# Sequence changes in a minibinder against a HIT family protein

The target is a HIT family protein from Bacillota.

Target sequence: MEKGCVFCQIANHMAPAQIIYEDEEVVCFLDHDPINVGHVLIVPVKHYLDVDELPESTACAMMRLSARVAGVVKAIFHPDGYSIMQDGGVFNDIGHYHMHVFPRYVGDGFHWAYRDDVLEYSASDTAAQIRSALKGYENAPKM

Starting binder: REFSSAVNQIALALAKALADEEGLNSSEEEVEDAEDGRRYLRYSFYGPDGKLRARLYFELPPR

A model of the two together, with the target as the first chain:
Amino acid sequence: MEKGCVFCQIANHMAPAQIIYEDEEVVCFLDHDPINVGHVLIVPVKHYLDVDELPESTACAMMRLSARVAGVVKAIFHPDGYSIMQDGGVFNDIGHYHMHVFPRYVGDGFHWAYRDDVLEYSASDTAAQIRSALKGYENAPKM
Amino acid sequence: REFSSAVNQIALALAKALADEEGLNSSEEEVEDAEDGRRYLRYSFYGPDGKLRARLYFELPPR
Repeated sequence: MEKGCVFCQIANHMAPAQIIYEDEEVVCFLDHDPINVGHVLIVPVKHYLDVDELPESTACAMMRLSARVAGVVKAIFHPDGYSIMQDGGVFNDIGHYHMHVFPRYVGDGFHWAYRDDVLEYSASDTAAQIRSALKGYENAPKM
Repeated sequence: REFSSAVNQIALALAKALADEEGLNSSEEEVEDAEDGRRYLRYSFYGPDGKLRARLYFELPPR
């Protein structure tokens, strides 16, 4: 457990939250500032910072639960769709890895914003760079 | 209703999904969260090996 981390505190029942589900690897609770009613957070019980730090078993548990929660959200709220998302780096202001699952509606104000100044780049060079880096990652020891 | 109703609906649907997994035994217990004083009916699900697999929480009304 990491001192000063609110998600560690929630996972260990040391801070208030509307906990819905927990197992040895993950906890699901209601987001305090929902995008739409039914917005939950899924977090690992252990303090991991980013998606690439997750053990394989934890990543699988989180994805399995997110899929079940997405199905449940659809059945309860009958939305136009749903989103599953996460932020990393400076955009994760909590510092504990967490996944959002929430229902979506046409006109709900949540949307992608695009920049016009990204127009001059080579998609094939970018893809090749990523492809090359992923090949090196595939040769790393598995966890 | 409000967040309380949404929490219980989500928990009920997850309970149905867990009930579909074979070999789980369950127990229930009323618990009170020491930090916020809210009361819950807690279901604990155990695999055939006796190990805890998951817990679900249904919020109870105030006393």

All structures and outcomes here are computed from models of the binding interface, not measured.

1. What does E35K/A54M, in a binder loop and strand 3, do? It leaves predicted affinity about level with that of the starting design, which remains the reference, the design each mutant is built from and compared with. Neither can be placed reliably on the target, so there are no contacts to interpret.

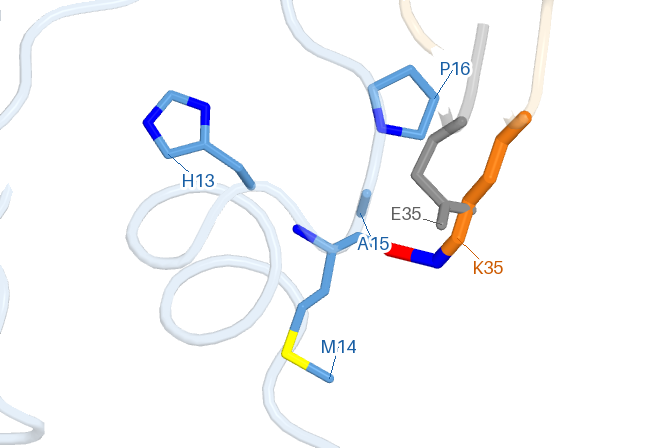
E35K near target H13, M14, A15 and P16, with the old side chain gray, the new one orange and target residues blue. The close-ups each come from a single predicted structure, whose polar contacts are dashed; the text goes by what most predictions agree on, which may be fewer bonds.

2. What about Q9K, in the binder's helix? No real change in affinity is expected. With the added positive charge, the binder's position is still uncertain, and the reference stands.

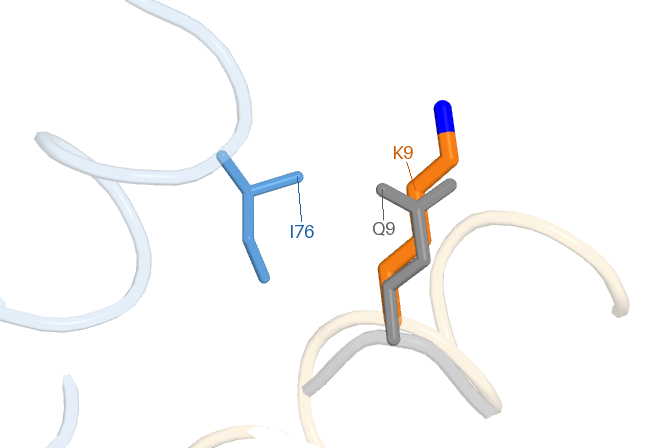
Q9K beside target I76.

3. How does L56V, in strand 3, fare? It is predicted to stabilize the complex greatly and becomes the reference. The binder now takes a well-defined position, although V56 only grazes target I20 and Y21. Valine is smaller than leucine and favors strands, so it may help strand 3 settle against the target's strand.

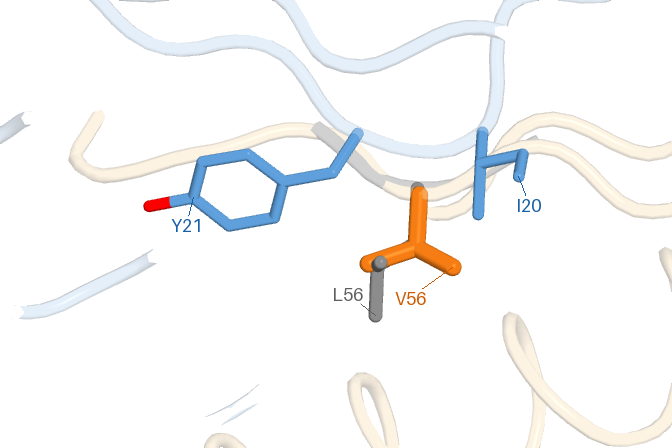
L56V with target I20 and Y21.

4. What follows from the loop change L52H? Predicted affinity falls. The leucine has no consistent target contact, and histidine only brushes target E24. Binder R55 gains a salt bridge to target E22, but binder Y57 stops packing against target I20, a loss that may outweigh the new charge pair.

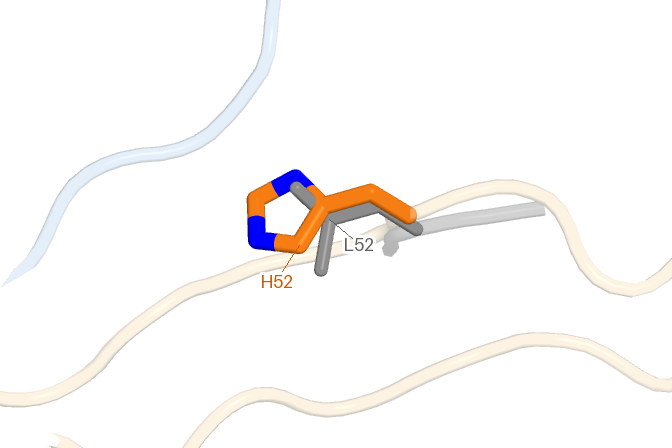
L52H, with no target residue near enough to draw.

5. What happens with I10P in the helix? It is predicted to destabilize the complex severely. Isoleucine rests on a hydrophobic patch of target I20, V72 and I76, whereas the mutant docks differently, with proline against target V37 and F77. Proline lacks a backbone amide hydrogen and probably distorts the helix.

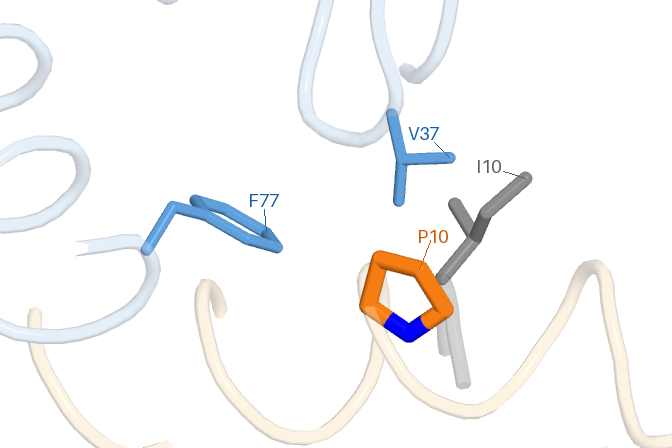
I10P with target V37 and F77, the old binder laid onto the new pose.

6. Does Q9E, in the helix, make a difference? It is predicted to be harmless but brings no gain. Glutamate lies against target I76 as glutamine does, suggesting that this contact depends on their shared carbon chain more than on charge.

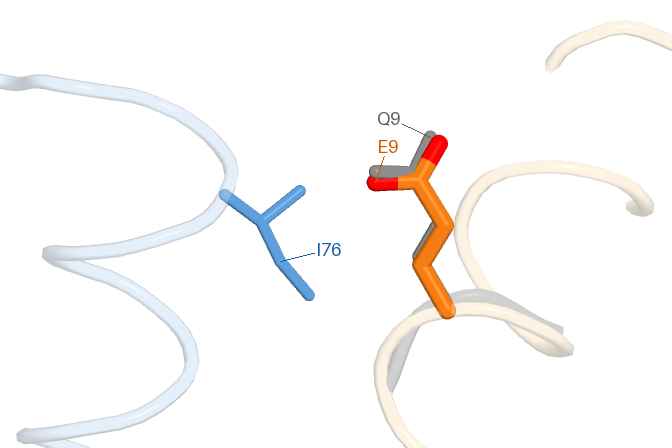
Q9E beside target I76.

7. What is the effect of Y57I in strand 3? Predicted affinity falls sharply. Tyrosine lies across target I19, I20 and E22 and hydrogen-bonds to E22. Isoleucine keeps the backbone hydrogen bonding with I20 but loses the packing there and the bond to E22. Binder E35 also leaves target P16, and binder R38 and E59 lose contacts with target Q18. The aromatic side chain seems to seat the sheet, and a new salt bridge from binder R55 to target E22 does not compensate.

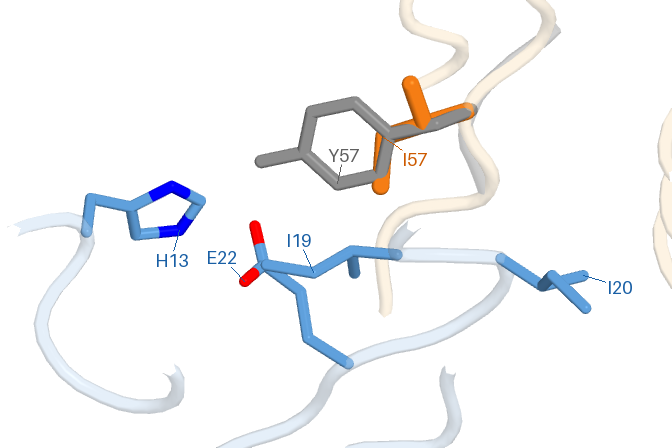
Y57I with target H13, I19, I20 and E22.

8. How do the loop changes E35D/L52K turn out? Together they are expected to reduce affinity. Binder E35 lies along target M14, A15 and P16, while the shorter aspartate just reaches M14. The lysine adds only a glancing contact with target E24. Binder Y57 loses its packing on target I20, and binder E59 its hydrogen bond to target Q18. Either change could be responsible, though the Y57 loss echoes L52H.

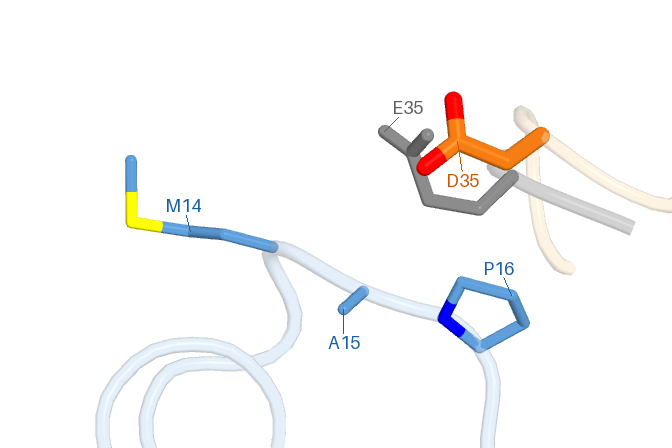
E35D with target M14, A15 and P16.

9. What does L18Y do in the helix? It is predicted to be very harmful. Leucine rests against target Y21, and tyrosine both packs and hydrogen-bonds with target Y21 and R68. However, binder L14 and A17 lose their hold on R68, so the larger ring may win its contacts at its neighbors' expense.

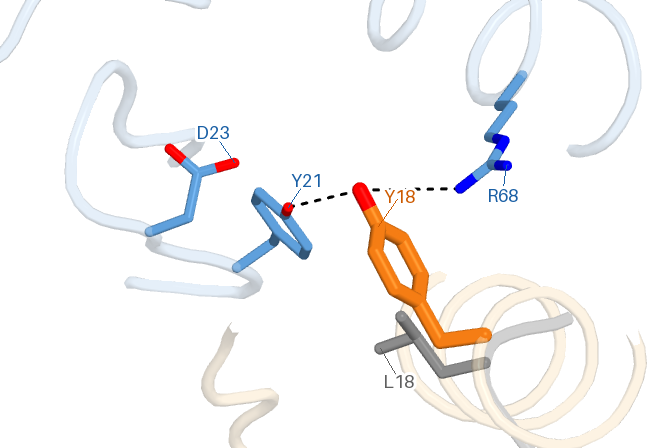
L18Y with target Y21, D23 and R68.

10. And A54D, in strand 3? This change is expected to reduce affinity greatly. Alanine sits against target Y21, but with aspartate the binder has no reliable placement. A charged group is probably costly to bury against that ring.

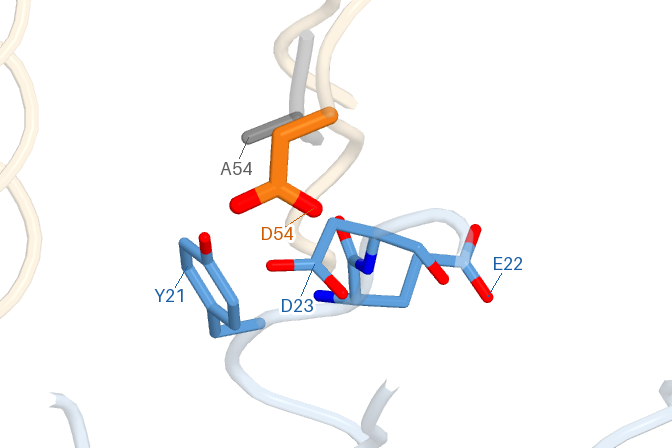
A54D with target Y21, E22 and D23, the mutant laid onto the earlier design's pose.

11. What comes of F3Q, in the N-terminal loop? Predicted affinity holds about steady. Phenylalanine contacts target V37, while glutamine also reaches target L30 and P34 and hydrogen-bonds to the backbone of target G38 and H39. Binder A17 loses contact with target R68, which may offset these additions. The reference is unchanged.

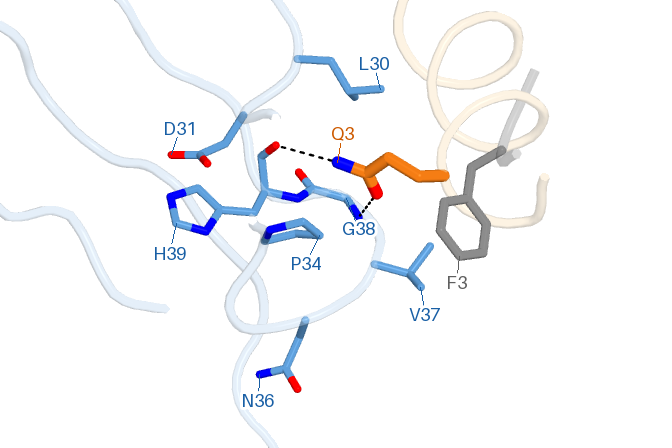
F3Q with target L30, P34, V37, G38 and H39.

12. How does I10V/E35I, in the helix and a loop, compare? The pair is predicted to be harmless and is not carried forward. Valine keeps target V72 and I76 but gives up I20, and binder I35 covers target M14, A15 and P16 as glutamate does. That stretch apparently does not require a negative charge.

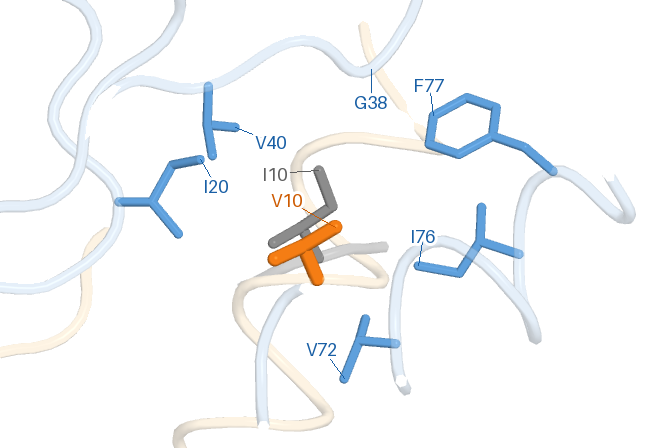
I10V with target I20, V72, I76 and nearby residues.

13. What about E21A, in the loop after the helix? It is predicted to destabilize the complex greatly. Binder E21 makes no lasting target contact, yet the alanine mutant cannot be positioned with confidence. The contacts do not explain this result.

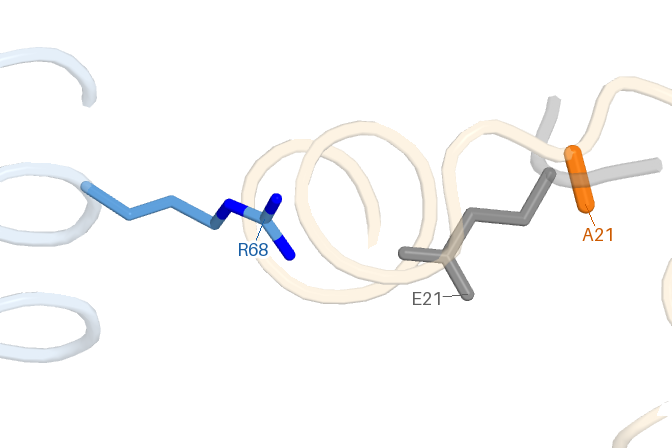
E21A near target R68, the mutant laid onto the earlier design's pose.

14. Does R1S/F3R, at the N-terminus, alter anything? Affinity is expected to stay much the same, and the reference stands. Neither residue at position 1 engages the target consistently. At position 3, arginine trades contact with target V37 for packing on target L30 and a hydrogen bond to target Q18, apparently an even exchange.

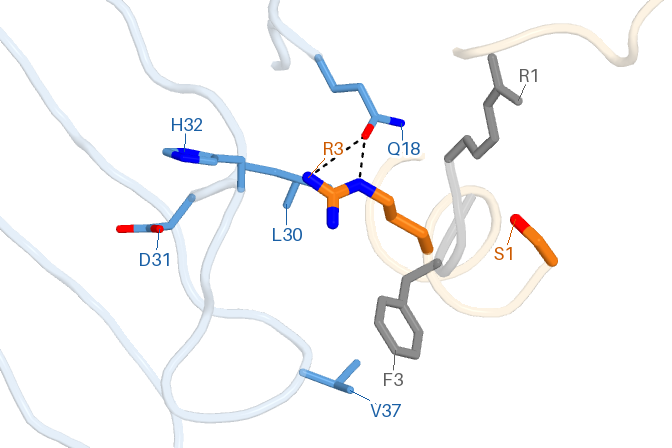
R1S/F3R with target Q18, L30, D31, H32 and V37.

15. What results from L14A in the helix? Predicted affinity falls steeply. Leucine leans on target Y21 and R68, and alanine keeps neither contact. Binder E35 and Y57 also lose packing on target P16 and I20, respectively, suggesting that the leucine steadies the wider interface.

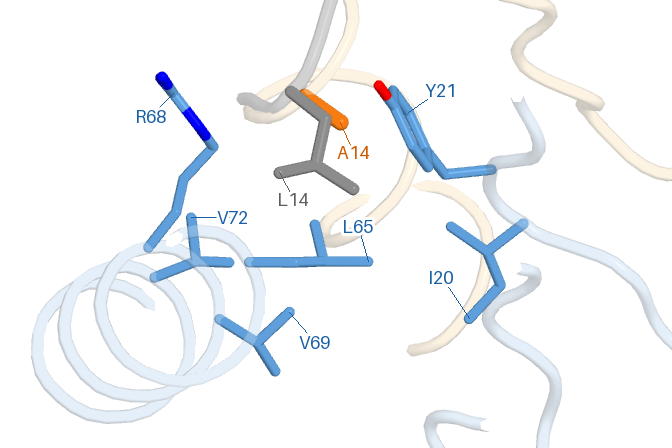
L14A with target I20, Y21, L65, R68, V69 and V72.

16. How does V7M/N25T, in the helix and strand 1, fare? It is expected to enhance affinity and becomes the reference. Methionine retains valine's contacts with target I20 and L30 and extends to target Q18, while binder D33 gains contact with target P16. Position 25 has no consistent target contact before or after. The longer, flexible methionine is the likelier cause, but neither change is tested alone.

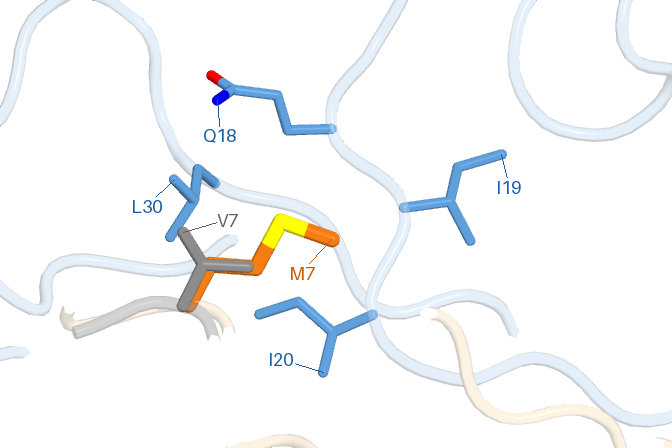
V7M with target Q18, I19, I20 and L30.

The best design overall carries V7M/N25T/L56V. Its predicted affinity is far above the starting design's, and its interface is modelled with confidence.

Final binder: REFSSAMNQIALALAKALADEEGLTSSEEEVEDAEDGRRYLRYSFYGPDGKLRARVYFELPPR

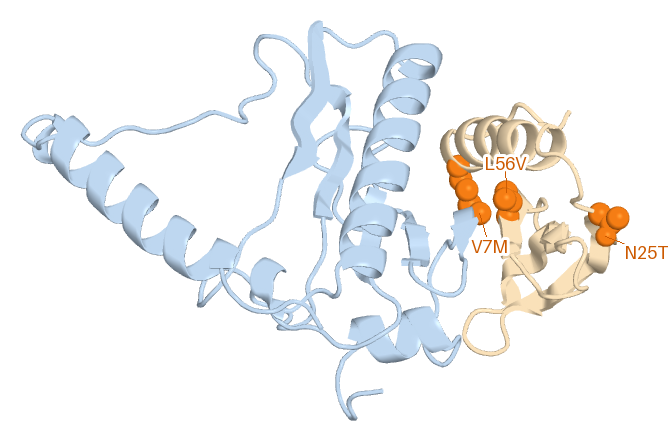
The final complex, with the target pale blue, the binder pale orange and side chains that differ from the start as orange spheres.

What does this target want from a binder? The predictions favor a strand that pairs with target I20 to E22, beside a helix that covers the adjoining hydrophobic surface. On the strand, binder R55 and Y57 supply the backbone hydrogen bonds. The preferred side chains are tyrosine over isoleucine at 57, valine over leucine at 56, and alanine over aspartate at 54, against target Y21.

On the helix, the models favor aliphatic or similarly nonpolar side chains: probably methionine at 7 for target Q18, I20 and L30, isoleucine or valine at 10 for target V72, and leucines at 14 and 18 around target Y21. At the rim, binder D33, E35 and D36 meet target P16, and binder R38 and E59 meet target Q18. Binder positions 3 and 9 accept polar or charged residues.

The predictions argue against proline at binder position 10, shrinking L14 or enlarging L18 to tyrosine. They also favor keeping binder E21 and L52, even though neither holds the target directly. An extra hydrogen bond or salt bridge brings no predicted gain in these mutants when existing packing is lost with it.